Client: How can a small helical binder cover a largely hydrophobic site while satisfying the polar groups scattered across it? The target is an HTH-10 family transcription regulator.

Target sequence: MPYAKLTITIPDAVWISEVSRAHPNTRFRVLAATANEDSGVARVELRGNDPAAVCAEIRAYETVTDVTVLESTDGMTEMQVETTVPLLLNSLQDSGVPLEMPFEIIDGEMTLEATIPSETLSNLGHTLDDVGIEYDVDRIQQSVESESLLTDRQEWLVDEAIDRGYYDTPRRTTLVALADALDISKSTCSEILHRAEERVMKDYRSDDHPSSPKAAVTSN

Starting minibinder: GEAEMRRIFNEEIAANRAYIKQLRAEGVDPKVVDLYERMADNAEKYNSPLLLSLLQIFFFFFK

Structure prediction before any mutation:
Amino acid sequence: MPYAKLTITIPDAVWISEVSRAHPNTRFRVLAATANEDSGVARVELRGNDPAAVCAEIRAYETVTDVTVLESTDGMTEMQVETTVPLLLNSLQDSGVPLEMPFEIIDGEMTLEATIPSETLSNLGHTLDDVGIEYDVDRIQQSVESESLLTDRQEWLVDEAIDRGYYDTPRRTTLVALADALDISKSTCSEILHRAEERVMKDYRSDDHPSSPKAAVTSN
Amino acid sequence: GEAEMRRIFNEEIAANRAYIKQLRAEGVDPKVVDLYERMADNAEKYNSPLLLSLLQIFFFFFK
């Protein structure tokens, strides 16, 4: 199923477009949104120089009933925004082709990522043109399931182990020597490698994996 | 599966159309209401969850 990254120009009727244009260097990330009976609530991350001014401007909109700062650190502010617009966010949770959160807004343009059926993707341009929404397709890619098989730490340690010959036959290093060289405990090294090996081996034998041995390992 | 997702989609379209009707009755700028109506019309015409999601995002952040 194709994966697409889109940039859409947000109309001025939408207050977040107006605020983002007033603060063109502030990055807005909508992290989550939900609705209750009479209101909507979104969590929005701001990255920029003057988050207090942005929050004050957001609070001034008639449809915005509350703005609460949840976290404020150097360069990042997370806020919760309440609005008078109920019920409209339910489909974001359960739609057949949901917009992925988080999505970003910079200078009146929304960047979003979606997994789109091939038929929907081929009709995308006609659909947006008929509505009158300006857009740009930044990237289209076949879905690749295995790209994040390992965590960053697992991948790092596996790469180090390969480079040092831990997986060679015969081995050029030991678990203890590998752990010592990387300044981590033997037990930590063993646990991380075991979890990484589990993910790789189970993925190799999964029903969705080609039965052909494409594994990177070639024995001498 | 597919039948249930289509039912949910159709219910969301109807809910969004009811809200658009309310905005028009309240005197919201006709250009804005017309845009929202075109979005709902095209979401239904093309069976497009993406366009429906965009409409709902635009509603959530409506001035």
């Amino acid at each position: 199923m194709p994966y697409a990254k889109l940039t859409i120009t947000i109309p001025d009727a939408v207050w977040i477009s107006e605020v983002s244009r007033a603060h063109p260097n502030t990055r807005f990330r909508v992290l989550a949104a939900t609705a209750n009976e009479d209101s909507g609530v979104a969590r929005v991350e701001l990255r920029g120089n003057d988050p207090a001014a942005v929050c004050a401007e957001i609070r001034a909109y008639e449809t915005v009933t509350d703005v609460t700062v949840l976290e404020s650190t150097d360069g990042m502010t997370e806020m919760q925004v309440e609005t008078t617009v109920p019920l409209l966010l339910n489909s974001l949770q359960d739609s057949g082709v949901p917009l992925e959160m988080p999505f970003e807004i910079i200078d009146g343009e929304m960047t979003l990522e979606a997994t789109i059926p091939s038929e929907t993707l081929s009709n995308l341009g006609h659909t947006l043109d008929d509505v009158g929404i300006e857009y740009d397709v930044d990237r289209i890619q076949q879905s690749v399931e295995s790209e994040s098989l390992l965590t960053d730490r697992q991948e790092w340690l596996v790469d180090e182990a390969i480079d040092r010959g831990y997986y060679d036959t015969p081995r050029r290093t030991t678990l203890v020597a590998l752990a010592d060289a990387l300044d981590i405990s033997k037990s930590t090294c063993s646990e991380i490698l075991h979890r990484a090996e589990e993910r790789v081996m189970k993925d190799y034998r999964s029903d969705d994996h080609p039965s052909s041995p494409k594994a990177a390992v070639t024995s001498n | 599966g597919e039948a249930e997702m289509r039912r949910i989609f159709n219910e969301e379209i109807a809910a969004n159309r009811a809200y658009i009707k309310q905005l028009r009755a309240e005197g919201v700028d006709p250009k804005v209401v017309d845009l929202y109506e075109r979005m709902a019309d095209n979401a239904e015409k093309y069976n497009s969850p993406l366009l429906l999601s965009l409409l709902q995002i635009f509603f959530f952040f409506f001035k």

Consultant: All structures and binding effects here are computed predictions, not laboratory measurements. Each step is compared with the parent sequence, the best design so far, and only improvements carry forward.

Client: What does F60L do? Binder F60, in helix 3, touches target G40, V41, A42, T83 and L89.

Consultant: Predicted affinity is about unchanged. Leucine reaches only target G40 and A42, so the ring's wider coverage seems dispensable.

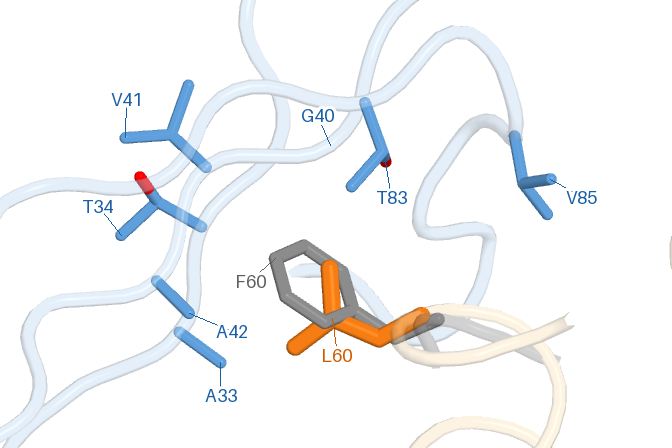
F60L near target G40, V41, A42 and T83, with the old side chain gray, the new one orange and target residues blue. The close-ups each come from a single predicted structure, whose polar contacts are dashed; the text follows the consensus of the predictions, so the two can differ.

Client: And F59R? Binder F59 rests against target L88.

Consultant: Predicted binding stays level. Arginine still meets L88, probably through its hydrocarbon stem.

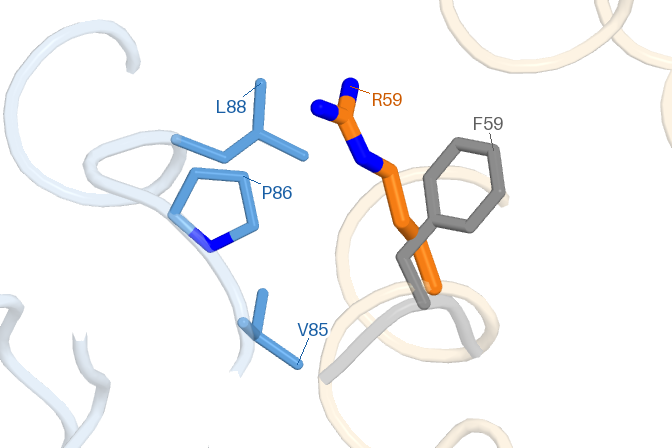
F59R beside target V85, P86 and L88.

Client: What about Y36M+F61Y? Binder Y36 grazes target A13 and V14. Binder F61 sits among target V14, W15, I16 and V30, with backbone hydrogen bonds to W15.

Consultant: The pair is predicted to weaken binding. M36 has no stable partner, while Y61 moves to target A33, T34 and G40, losing the W15 bonds. The hydroxyl may suit the original hydrophobic pocket poorly, though neither edit is isolated.

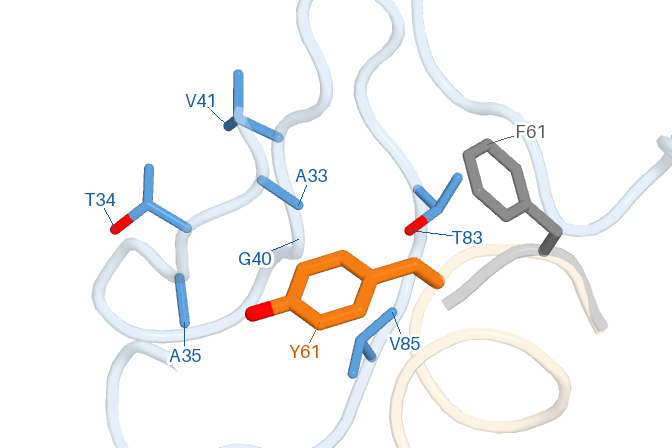
F61Y with target A33, T34 and G40.

Client: L54R+F61A changes that same ring and binder L54, which touches target I8. What follows?

Consultant: Predicted affinity decreases sharply, and the binder cannot be placed reliably. Removing an aromatic anchor and putting charge against hydrophobic surface could each contribute.

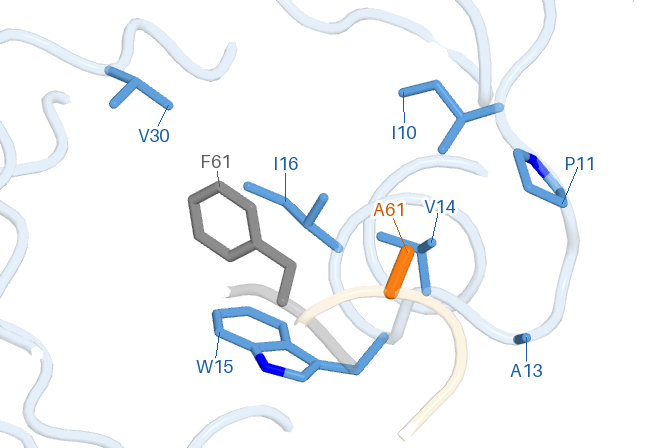
F61A laid onto the parent's pose, near target V14, W15, I16 and V30.

Client: How about L35M, in helix 2, where leucine touches target P11?

Consultant: It is predicted to strengthen binding greatly and enters the parent sequence. Methionine keeps P11 and adds target V131, while binder N42 gains a hydrogen bond to target T127, although binder R38 and M39 lose some contacts. The longer, flexible chain probably fits this patch better.

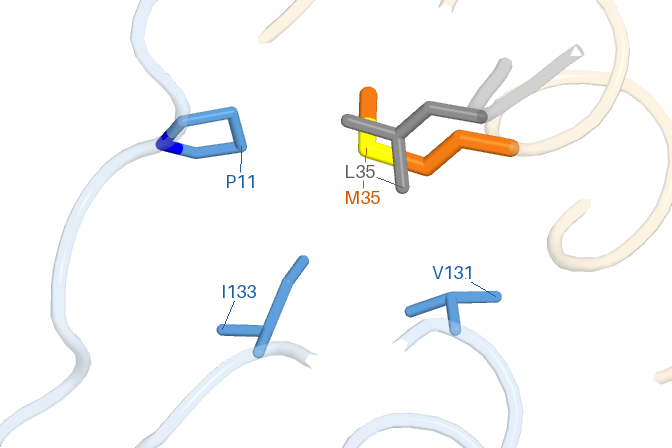
L35M with target P11, V131 and I133.

Client: And F60L+F62H? Binder F60 now touches target G40, V41, A42 and L87, and the backbone of binder F62 hydrogen-bonds to target T63.

Consultant: Predicted affinity increases, so both edits carry forward. L60 keeps target G40 and A42, H62 keeps the backbone bond, and binder F61 also reaches A42. F60L alone is neutral in the starting design, which hints at histidine, but the contacts don't explain the gain.

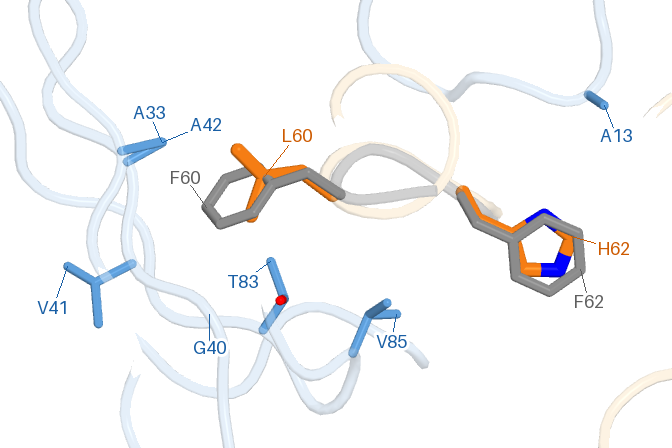
F60L+F62H near target A13, G40, V41 and A42.

Client: What of L54K+Q56K? Binder L54 lightly brushes target I8, L99, M110, L124 and L128. Binder Q56 touches target L88, L89 and L92 and hydrogen-bonds to the L88 backbone.

Consultant: This step is predicted to weaken binding severely, leaving no dependable bound structure. Either lysine may pay heavily for shedding water among those hydrophobic groups.

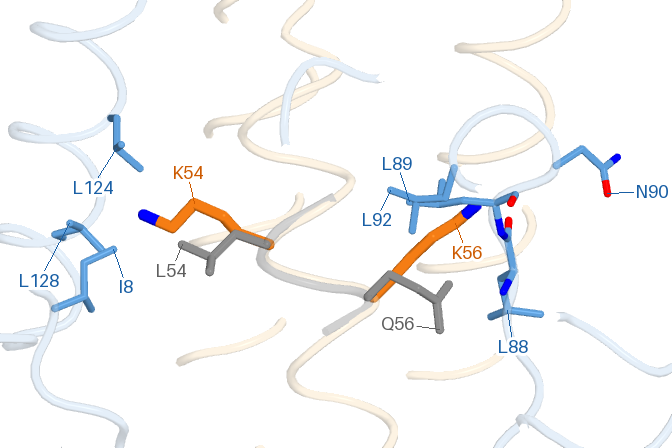
L54K+Q56K laid onto the parent's pose, near target I8, L88, L89 and L124.

Client: And L50M+L51I? Binder L50 meets target P98, L99 and T120, and binder L51 meets target L124 and T127.

Consultant: Together they are predicted to strengthen binding, and both join the parent sequence. M50 trades target P98 for I116 and L124, while I51 keeps the same partners. Hydrophobic fit probably improves, through either reach or branching.

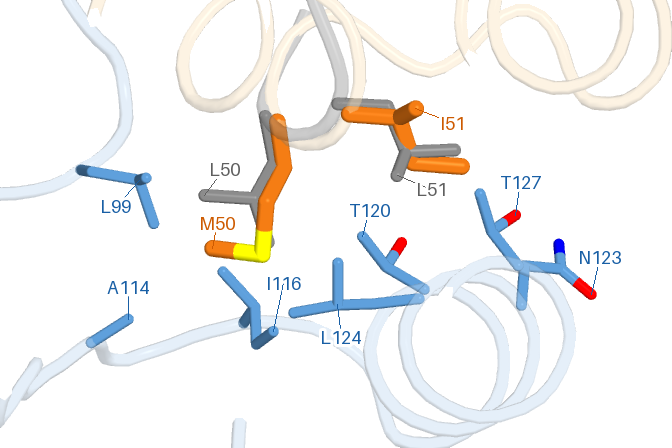
L50M+L51I with target L99, I116, T120, L124 and T127.

Client: How does V32L+L54F fare? Binder V32 touches target A13, and binder L54 now touches target L99.

Consultant: Predicted affinity decreases. L32 stays on A13, and F54 reaches target I8, M110, L112 and L124, but binder R38 loses its hydrogen bond to the target D130 backbone. Despite its extra contacts, the ring may crowd the site, though V32L could share the blame.

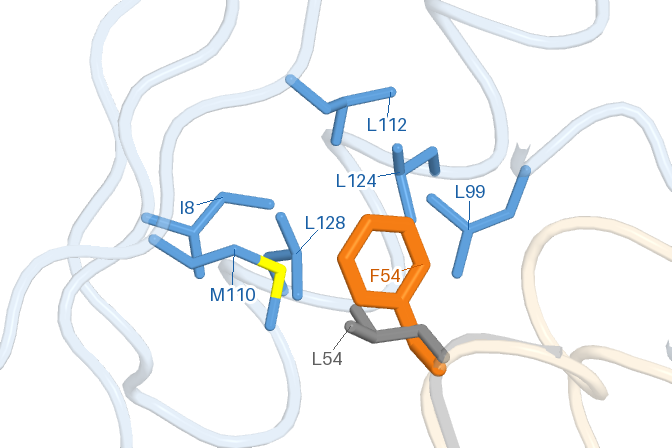
L54F among target I8, M110, L112 and L124.

Client: What about I8L+Q56W? The binder's own I8 has no steady partner, and its Q56 touches target L88 and L89, still bonding to the L88 backbone.

Consultant: Predicted affinity hardly moves. L8 meets target S91, and W56 spreads over target A33, T34, L88 and L89. Added packing may offset the lost hydrogen bond.

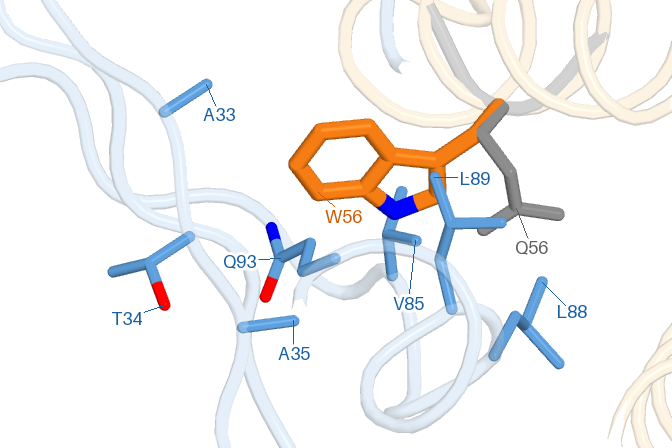
Q56W with target A33, T34, L88 and L89.

Client: And E12T+I51R? Binder E12 hydrogen-bonds to the side chain and backbone of target S91, and binder I51 lies against target L124 and T127.

Consultant: Predicted affinity decreases steeply. T12 gives up S91 for target L89, while R51 keeps its neighbours and hydrogen-bonds to target T127 and the N123 backbone. Those bonds may not repay partial burial of a charge, and losing S91 could also matter.

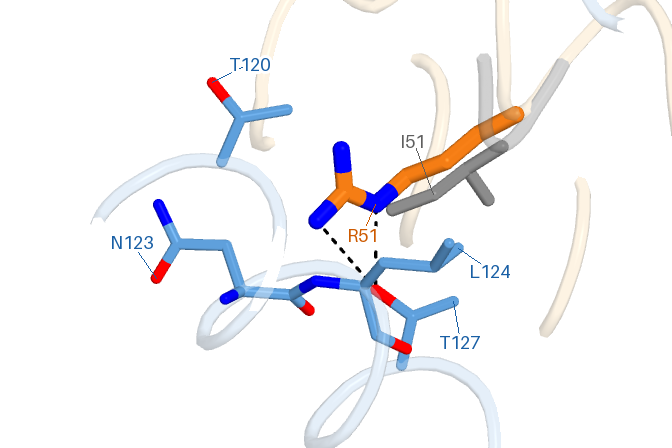
I51R with target N123, L124 and T127.

Client: E12N+Q56F changes the binder residues that hydrogen-bond to target S91 and L88. What happens?

Consultant: Binding is predicted to stay much the same. N12 touches target L92, and F56 covers target A33, T34, A35 and L89. The S91 bonds thus look replaceable, casting suspicion on I51R in the previous step.

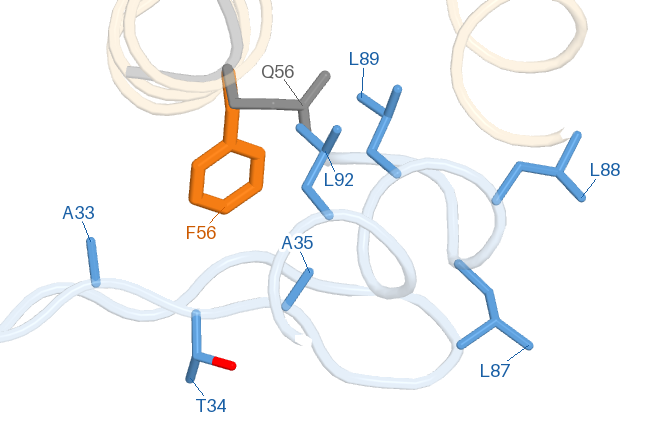
Q56F with target A33, T34, A35 and L89.

Client: And I13L, where the binder makes no lasting contact?

Consultant: No real change in affinity is predicted, probably because leucine doesn't engage the target either.

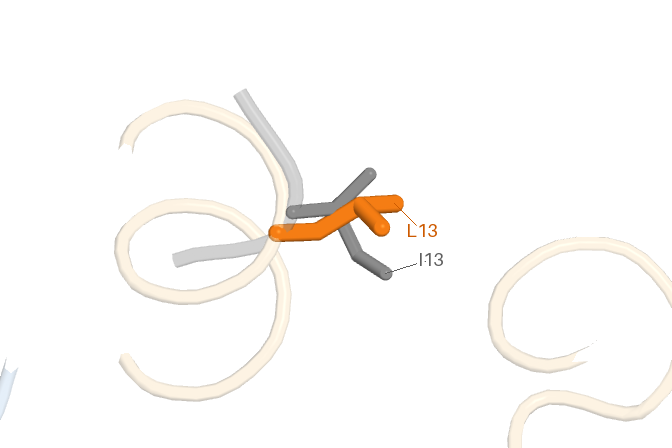
I13L, with no target residue close enough to draw.

Client: What about Y46F+M50L? Binder Y46 touches target N123 and H126, and binder M50 touches target L99, I116, T120 and L124.

Consultant: Predicted affinity holds steady. F46 lets go of target H126 and L50 of target I116, suggesting that neither contact is essential.

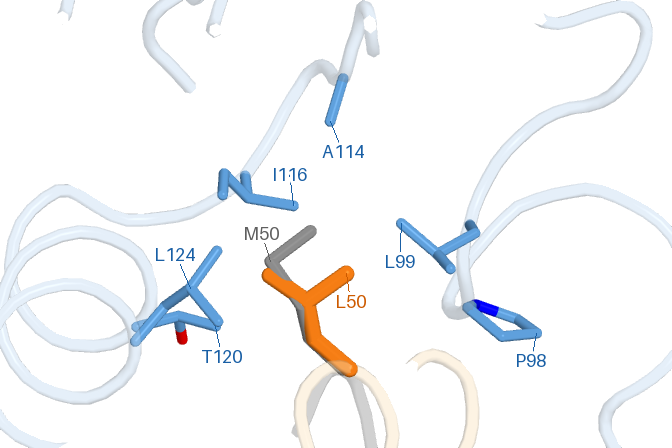
M50L near target L99, I116, T120 and L124.

Client: And I13L+M50L, pairing the noncontacting position with that same methionine?

Consultant: Predicted binding is again comparable, with L50 keeping target L99, T120 and L124. Since I13L alone is neutral, methionine seems unnecessary here, and the earlier gain may owe more to L51I.

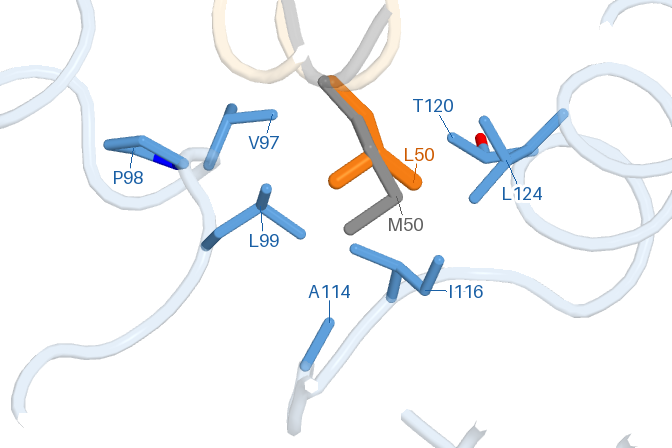
M50L with target V97, L99, I116, T120 and L124.

Client: What does Y19K+L54Q do? Binder Y19 lies on target P86 and L88, and binder L54 on target L99.

Consultant: It is predicted to weaken binding drastically, and the binder's placement becomes uncertain. Either edit could spoil hydrophobic packing. Every replacement of L54 fares worse, but always alongside another edit.

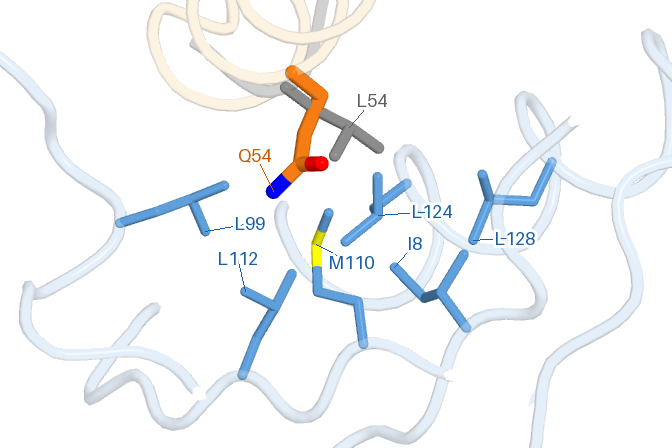
L54Q laid onto the parent's pose, near target I8, L99, M110 and L124.

Client: Which design ranks highest overall?

Consultant: The one carrying L35M+L50M+L51I+F60L+F62H, with a confidently modelled interface and far higher predicted affinity than the start.

Its sequence: GEAEMRRIFNEEIAANRAYIKQLRAEGVDPKVVDMYERMADNAEKYNSPMILSLLQIFFLFHK

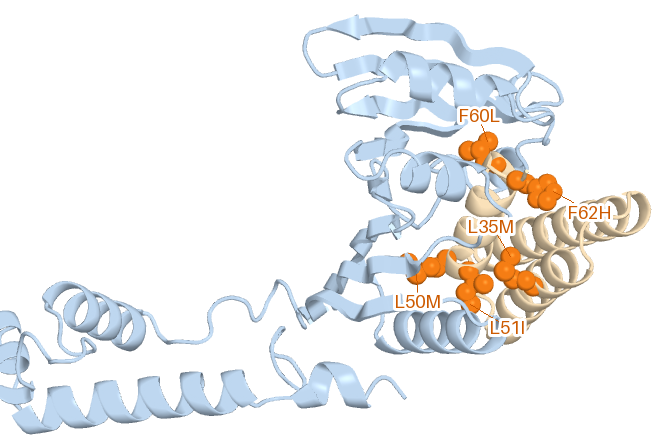
The whole final complex, with the target pale blue, the binder pale orange and side chains that differ from the start as orange spheres.

Client: So what does this target want from a binder?

Consultant: The predictions favor a hydrophobic face on helix 3, supported from helix 2 by methionine at 35, the clearest single gain. On that face they favor isoleucine at 51, leucine at 54, and phenylalanine at 61 with its backbone bonded to target W15, though this evidence comes from paired edits. Leucine at 60 and histidine at 62 are favored together.

Binder position 50 accepts leucine or methionine, 56 accepts glutamine or an aromatic ring, and 59 tolerates arginine. The predictions argue against charge at 51, charged, polar or bulkier groups at 54, and alanine or tyrosine at 61. Lysine at 19 or 56 remains suspect, and extra contacts alone do not ensure stronger predicted binding.